Student: The target is the Gag protein of Popillia japonica: MEFKPQIEQLQGLNNWSRWRRQVELLLQHQEVLDIVKGNKGPPEVPDVKEPDAVKSKYEHDYKIFNKGEALAQLILVSSMNDMNIDLTTATCKSASEIWNKLLSVYEQSSGQRVDLIG

The starting minibinder is: QSALDFSEEEKQEMVDWFFDKIPQNWSLYNVRIVYPIFVNFFKAQGVDENSPAFKKLRKKMKKFEKKMKKKKQ

Predicted structure:
């Protein structure tokens, strides 16, 4: 069972690195990490003029993508505390947007920032 | 994709696990934001609205909302 309670909730900088490792392992196990990292997106909508076979393949590919996208969003938001849900869900519409928002807040704060000014 | 296919029992366990976290950590506002994400996940899985897992999800949400109304009193 992939949703075992061994993933702690993201609280902030103090558990960001540990949480990130745990959630990436779960996302990888569920085969949705590439969606979260933005390496896999929705299939392109076919032109209205395309043959029925092309439209049917699109529907199939979209269902597969939608399964992964929905699971990815559920894993990410279920693993956050209230503050982090507020932080991400107000402006983000996809798993990759949520992920990039978290990276911008926590990777910029956790050690990527060098004291250039002191 | 076999990792994306969950049994009926696994779906029910996901509902239980999800709501075990909510009473401890989230406002009603944020639960109302996240609940549609769970509903969309079940729909993406092809879960029938009358299935035990979907019924459990709705029942748990109703119970949570009732609990939050009592806290305001």

Tutor: All structures and outcomes here are a model's predictions, plausible but unverified by measurement.

Student: The first round edits the binder with Phe6Tyr, Glu10Asp, Lys21Glu and Phe41Glu. On the target, Phe6 touches Leu71, Glu10 touches Met1, Lys21 hydrogen-bonds to Ile7's backbone, and Phe41 covers Ala70, Leu71 and Leu74. Does the variant hold on more tightly?

Tutor: Seemingly not; its predicted grip loosens greatly, and the starting design remains the parent. No reliable pose emerges. Placing charged Glu41 on a hydrophobic patch is a plausible cause, though four edits share the result.

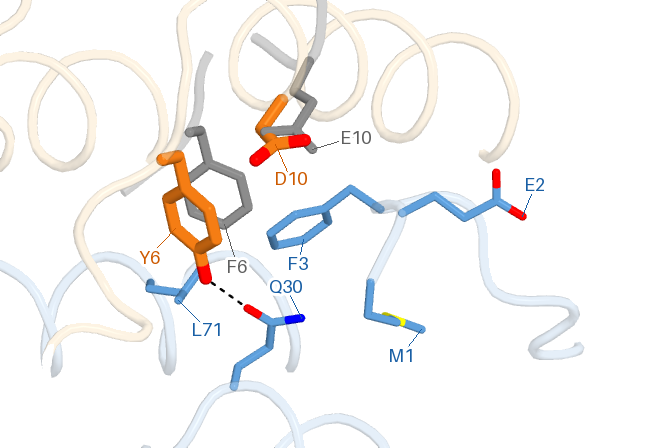
Phe6Tyr and Glu10Asp, old side chains gray and new orange, near target Met1, Phe3 and Leu71 in blue. Here and below, any dashes link polar atoms that lie close in one sampled model; the description keeps to bonds found in a majority of the models.

Student: Next come Phe18Thr, Asn30Val, Phe38Trp and Phe41Leu. Phe18 meets target Ser78, Asn30 hydrogen-bonds to target Asp82, and Phe38 and Phe41 share target Leu74. Is complex formation favoured or disfavoured?

Tutor: Strongly disfavoured in the model, so the parent stays. The binder cannot be placed with confidence. Valine lacks a hydrogen-bonding side chain, and resizing three aromatic residues may spoil the fit.

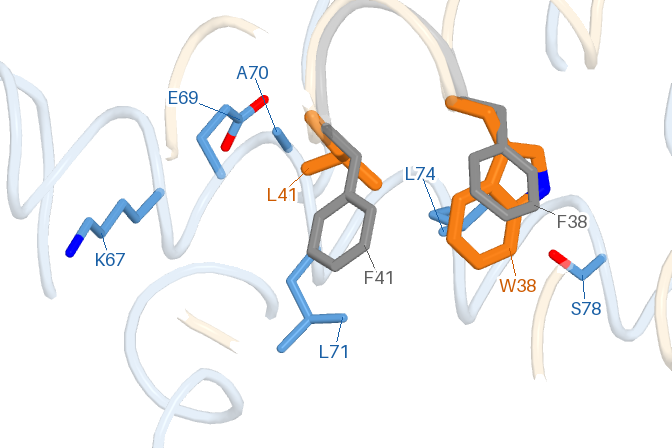
Phe41Leu and Phe38Trp, overlaid on the parent's pose, near target Ala70, Leu71 and Leu74.

Student: Tyr29, in the binder's second helix, only grazes target Asp86. What happens to binding with Tyr29Lys?

Tutor: Predicted binding improves, and this becomes the parent. Lys29 forms a salt bridge with Asp86, so the gain likely comes from turning a marginal contact into a pairing of opposite charges.

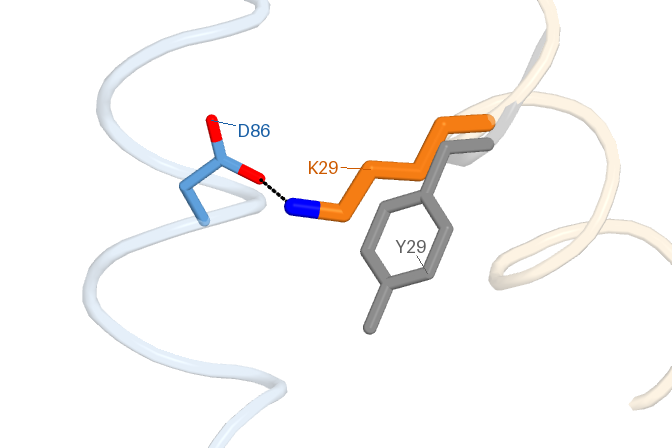
Tyr29Lys beside target Asp86.

Student: Now Phe18Ile, Asn30Asp, Phe38Asn and Ala44Asp. On the target, Phe18 brushes Ser78, Asn30 hydrogen-bonds to Asp82 and Asp86, Phe38 rests on Leu74, and Ala44 meets Asn66. Will the target be bound less tightly?

Tutor: Yes, far less tightly by prediction, and the edits are dropped. There is no dependable pose to inspect, but Asp30 would face two like charges, and Asn38 would offer Leu74 little hydrophobic surface.

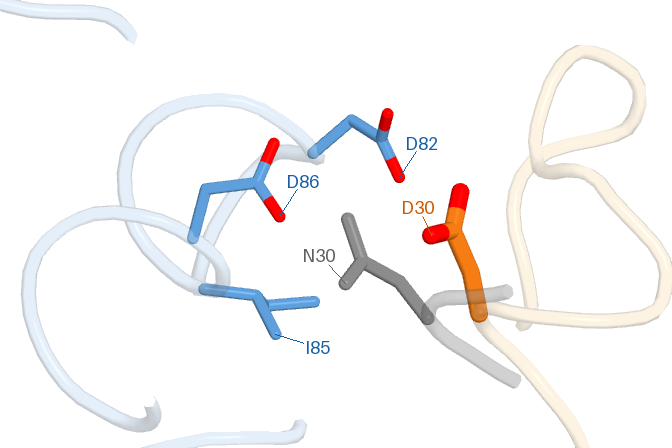
Asn30Asp, overlaid on the parent's pose, near target Asp82, Ile85 and Asp86.

Student: Ala3, in the binder's opening loop, touches target Gln30 and Glu31. Trp17, in its first helix, lies against target Phe3, Pro5 and Ser78. Does Ala3Thr with Trp17Lys make a stronger binder?

Tutor: No, it is predicted to be equivalent, so the parent stays. Thr3 keeps only Gln30, while Lys17 hydrogen-bonds to Phe3's backbone, perhaps offsetting the lost ring packing.

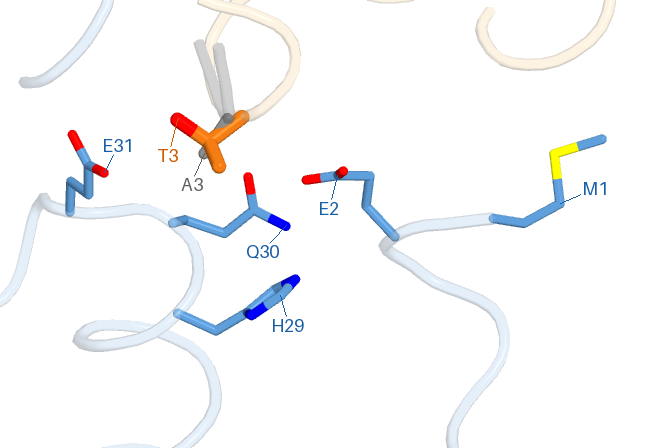
Ala3Thr near target Gln30 and Glu31.

Student: Ile22, in the first helix, contacts target Ser78; Ile37, in the second, contacts target Gln73, Leu74 and Val77. True or false: Ile22His with Ile37His strengthens binding.

Tutor: False; computed binding is essentially unchanged, and neither is kept. Both histidines preserve the packing, adding hydrogen bonds to Ser78's backbone and to Gln73. Those bonds may merely repay the cost of taking polar groups out of water.

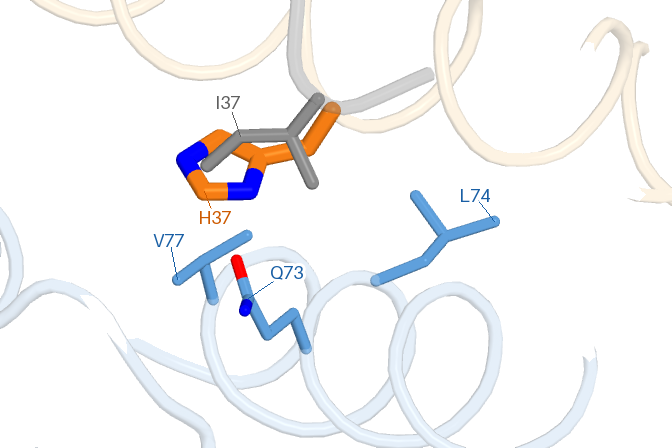
Ile37His beside target Gln73, Leu74 and Val77.

Student: In the first helix, Glu10 rests on target Met1, and Asn25 skims target Gln9 and Asp82. Does the variant with Glu10Val and Asn25His hold on more tightly?

Tutor: Seemingly not; its modelled grip stays similar, and the parent stands. Val10 only brushes target Met1 and Phe3, His25 grazes Asp82, and binder Ala3 loses its contacts. Both edited positions appear peripheral.

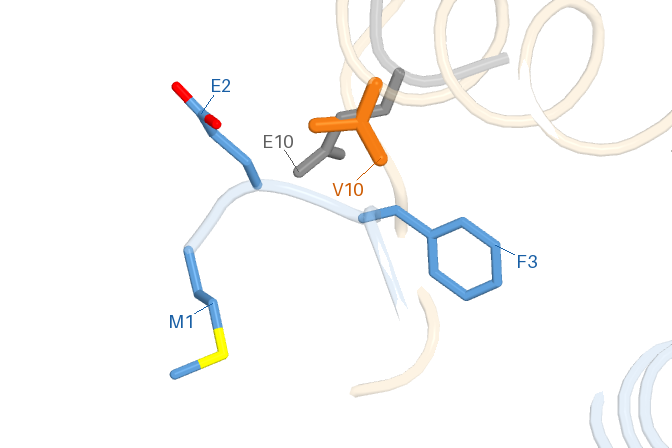
Glu10Val near target Met1, Glu2 and Phe3.

Student: Ile22Tyr replaces the isoleucine lying against target Ser78. Is complex formation favoured or disfavoured?

Tutor: Neither, the model suggests, so Ile22 stays. Tyr22 hydrogen-bonds to the backbone of target Ile7 and touches target Gln9, Ser78 and Ser79. The contacts don't explain why this brings no gain.

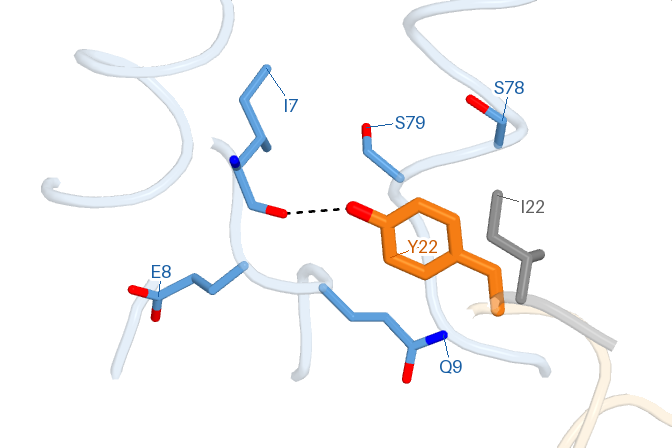
Ile22Tyr near target Ile7, Gln9, Ser78 and Ser79.

Student: In the second helix, Lys29 pairs with target Asp86 and Ile33 touches target Thr89. What happens with Lys29Arg and Ile33Met?

Tutor: Binding is expected to stay level, leaving the parent in place. Arg29 keeps the salt bridge, suggesting that either positive residue serves. Met33 additionally reaches target Ala90, without evident benefit.

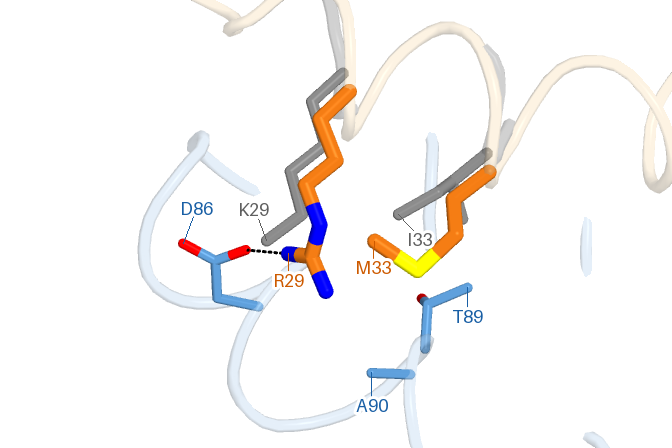
Ile33Met and Lys29Arg near target Asp86, Thr89 and Ala90.

Student: Ser27, in the loop between the binder's helices, hydrogen-bonds to target Asp82 through both backbone and side chain. Will the target be bound less tightly after Ser27Ala?

Tutor: No, about equally tightly in the prediction; the parent keeps serine. Ala27 retains the backbone bond, so the hydroxyl seems dispensable.

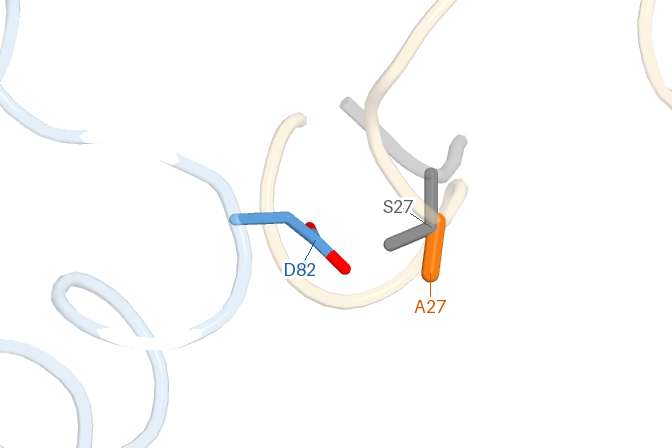
Ser27Ala beside target Asp82.

Student: Trp17Arg removes the ring that covers target Phe3, Pro5 and Ser78. Is this variant a stronger binder than the parent?

Tutor: No, it is modelled as equivalent and is not kept. Arg17 finds no lasting partner on the target, which suggests that the tryptophan's broad packing contributes little overall.

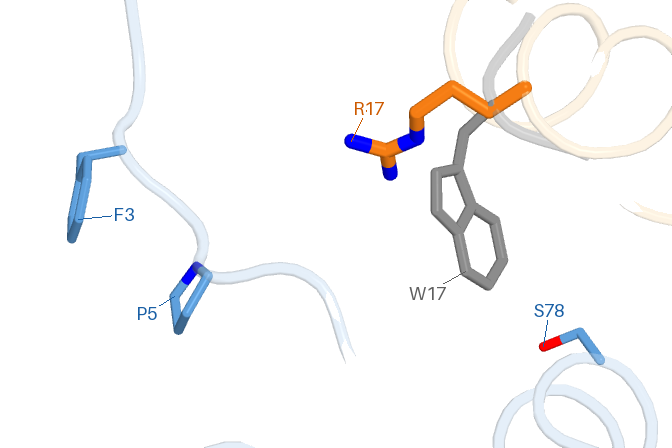
Trp17Arg near target Phe3, Pro5 and Ser78.

Student: Ala3 sits against target Gln30 and Glu31. True or false: Ala3Val strengthens binding.

Tutor: False; predicted binding hardly moves, and alanine stays. Valine touches the same two residues, so its extra bulk apparently finds nothing more to grip.

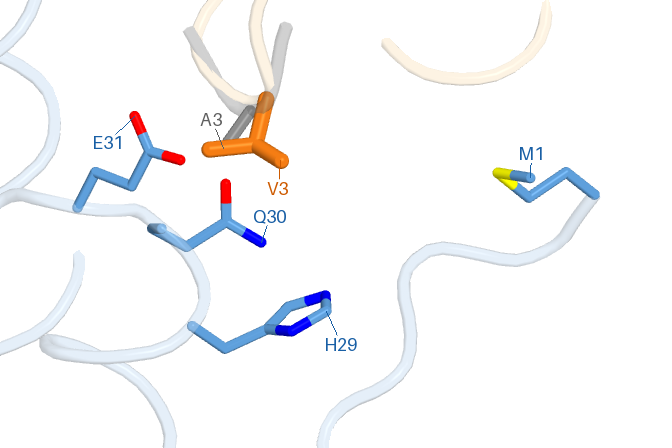
Ala3Val near target Gln30 and Glu31.

Student: Phe41, in the second helix, covers target Ala70, Leu71 and Leu74. Does the Phe41Arg variant hold on more tightly?

Tutor: Seemingly not; its computed grip loosens drastically, and the edit is rejected. This one change leaves no trustworthy pose. The patch probably needs a hydrophobic partner, and since Phe41Glu and Phe41Leu also accompany large losses, the ring itself may matter.

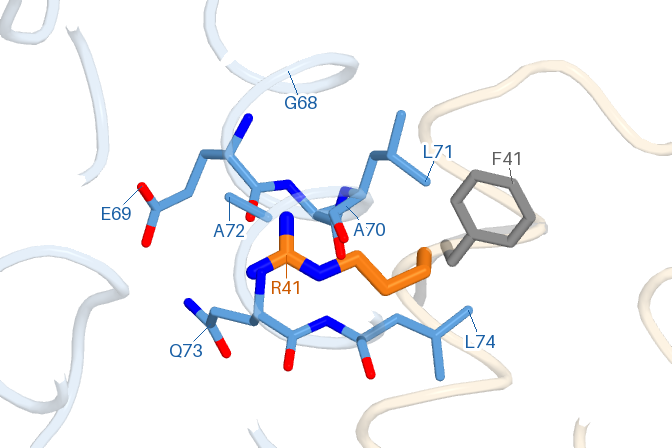
Phe41Arg, overlaid on the parent's pose, near target Ala70, Leu71 and Leu74.

Student: Next are Trp26Ser and Asn30Ser. Trp26, in the connecting loop, touches target Val77, Ser78, Asn81, Asp82 and Ile85 and bonds to target Met80's backbone. Asn30 hydrogen-bonds to target Asp82 and Asp86. Is complex formation favoured or disfavoured?

Tutor: Favoured, according to the model, and both edits enter the parent. Ser26 makes only glancing contacts, while Ser30 keeps an Asp82 hydrogen bond and touches Ile85. That target isoleucine now meets binder Ile33 instead of Val34. Smaller residues may let the helix settle better, but the contacts don't explain the gain, and neither edit is isolated.

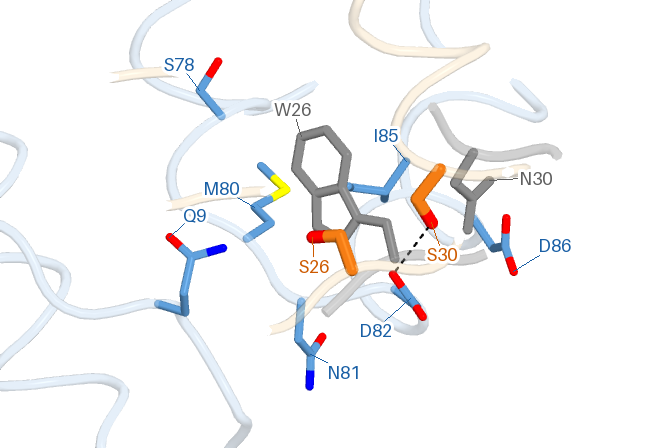
Trp26Ser and Asn30Ser near target Met80, Asp82, Ile85 and Asp86.

Student: Now Ala3Thr, Asp5Phe, Ser26Arg and Phe38Ile. On the target, Ala3 touches Gln30 and Glu31, Asp5 forms a salt bridge with Lys67, Ser26 skims Gln9, Met80 and Asp82, and Phe38 rests on Leu74. What happens to binding?

Tutor: It is predicted to deteriorate, so the parent stands. Arg26 gains hydrogen bonds to the backbone of target Ser78 and Met80, but Thr3 loses Glu31, Phe5 gives up the salt bridge, and Ile38 scarcely reaches Leu74. Those losses plausibly outweigh the new bonds.

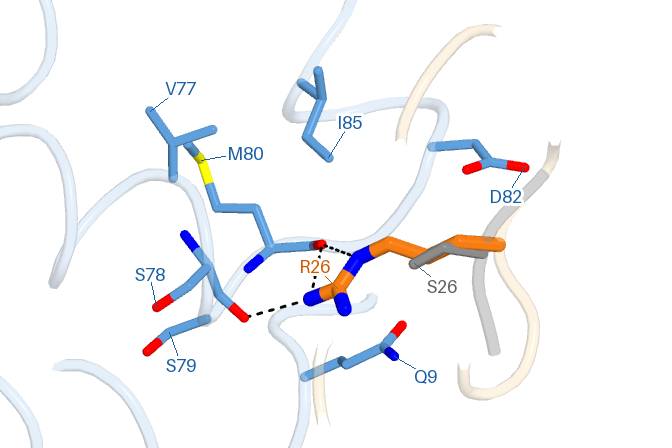
Ser26Arg near target Gln9, Ser78 and Met80.

Student: Consider Trp17Tyr, Phe18Tyr, Ile22Ala and Ile37Leu. On the target, Trp17 covers Phe3, Pro5 and Ser78, Phe18 grazes Ser78, Ile22 leans on it, and Ile37 meets Gln73, Leu74 and Val77. Will the target be bound less tightly?

Tutor: No, more tightly by prediction, and all four carry forward. Tyr17 touches Pro5 and hydrogen-bonds to its backbone. Tyr18 and binder Val34 now rest on Ser78, Ala22 loses steady contact, and Leu37 keeps the same three partners. A better fit around Pro5 and Ser78 may be responsible, though no single edit can be credited.

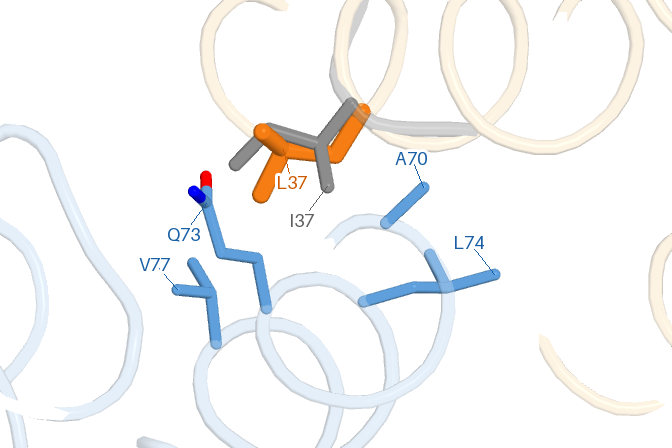
Ile37Leu near target Gln73, Leu74 and Val77.

Student: Next come Ala3Ser, Phe6His, Val34Leu and Phe38Leu. On the target, Ala3 touches Gln30 and Glu31, Phe6 meets Gln30 and Leu71, Val34 meets Val77 and Ser78, and Phe38 covers Leu74. Is this a stronger binder?

Tutor: No, it is computed to be much weaker and is discarded. Leu34 and Leu38 keep those partners, but Ser3 and His6 lose steady contact. More polar side chains may loosen the opening loop, although a poorer fit of the leucines could contribute.

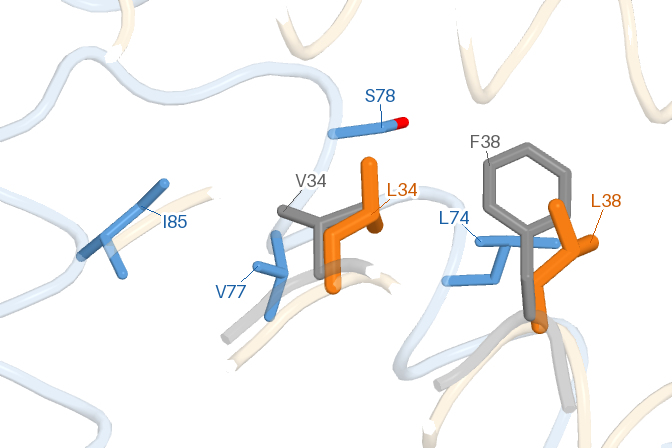
Val34Leu and Phe38Leu near target Leu74, Val77 and Ser78.

Student: Glu13, in the first helix, has no stable target contact, while Ile33 touches target Ile85 and Thr89. True or false: Glu13Arg with Ile33Val strengthens binding.

Tutor: False; modelled binding is about the same, so the parent stays. Arg13 merely brushes target Phe3, and Val33 keeps both partners, suggesting that a smaller hydrophobic residue suffices.

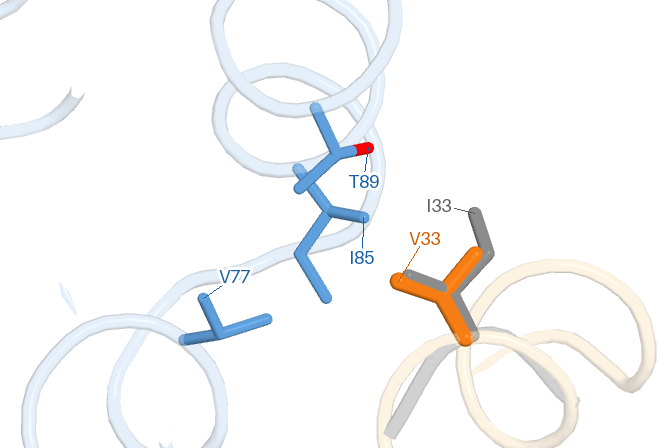
Ile33Val near target Val77, Ile85 and Thr89.

Student: Which design is best overall?

Tutor: The one carrying Trp17Tyr, Phe18Tyr, Ile22Ala, Trp26Ser, Tyr29Lys, Asn30Ser and Ile37Leu. It has a confidently modelled interface and is predicted to bind far better than the start: QSALDFSEEEKQEMVDYYFDKAPQNSSLKSVRIVYPLFVNFFKAQGVDENSPAFKKLRKKMKKFEKKMKKKKQ

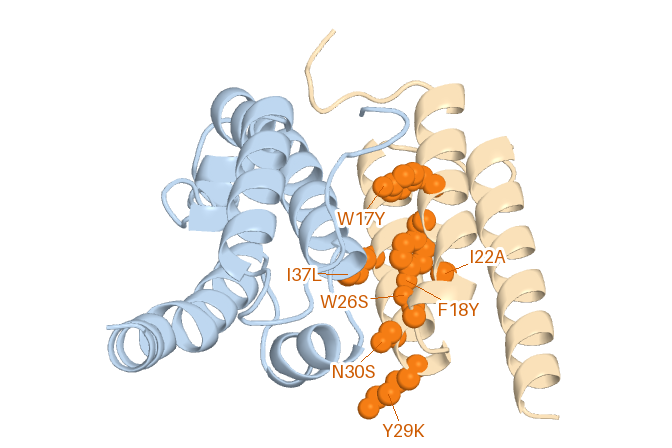
The final complex, with the target pale blue, the binder pale orange and side chains that differ from the start as orange spheres.

Student: What does this target want from a binder?

Tutor: The predictions favour hydrophobic cover for target Leu71, Leu74 and Val77, supplied by binder Phe6, Val34, Leu37, Phe38 and Phe41. Phe41 has the clearest support; Phe6 and Phe38 change only alongside other edits, always in losing rounds.

They also favour a positive residue at binder position 29 for target Asp86, and hydrogen bonds to target Asp82 from Ser30 and the backbone of binder residue 27. Small residues at binder positions 22 and 26 and tyrosines at 17 and 18 belong to winning combinations, and Asp5 keeps its pairing with target Lys67.

They argue against charge at binder position 41 and, less certainly, against an acid at 30, replacing Phe38, or making positions 3 and 6 polar together. Extra contacts alone, as with Ile22Tyr, need not improve predicted binding.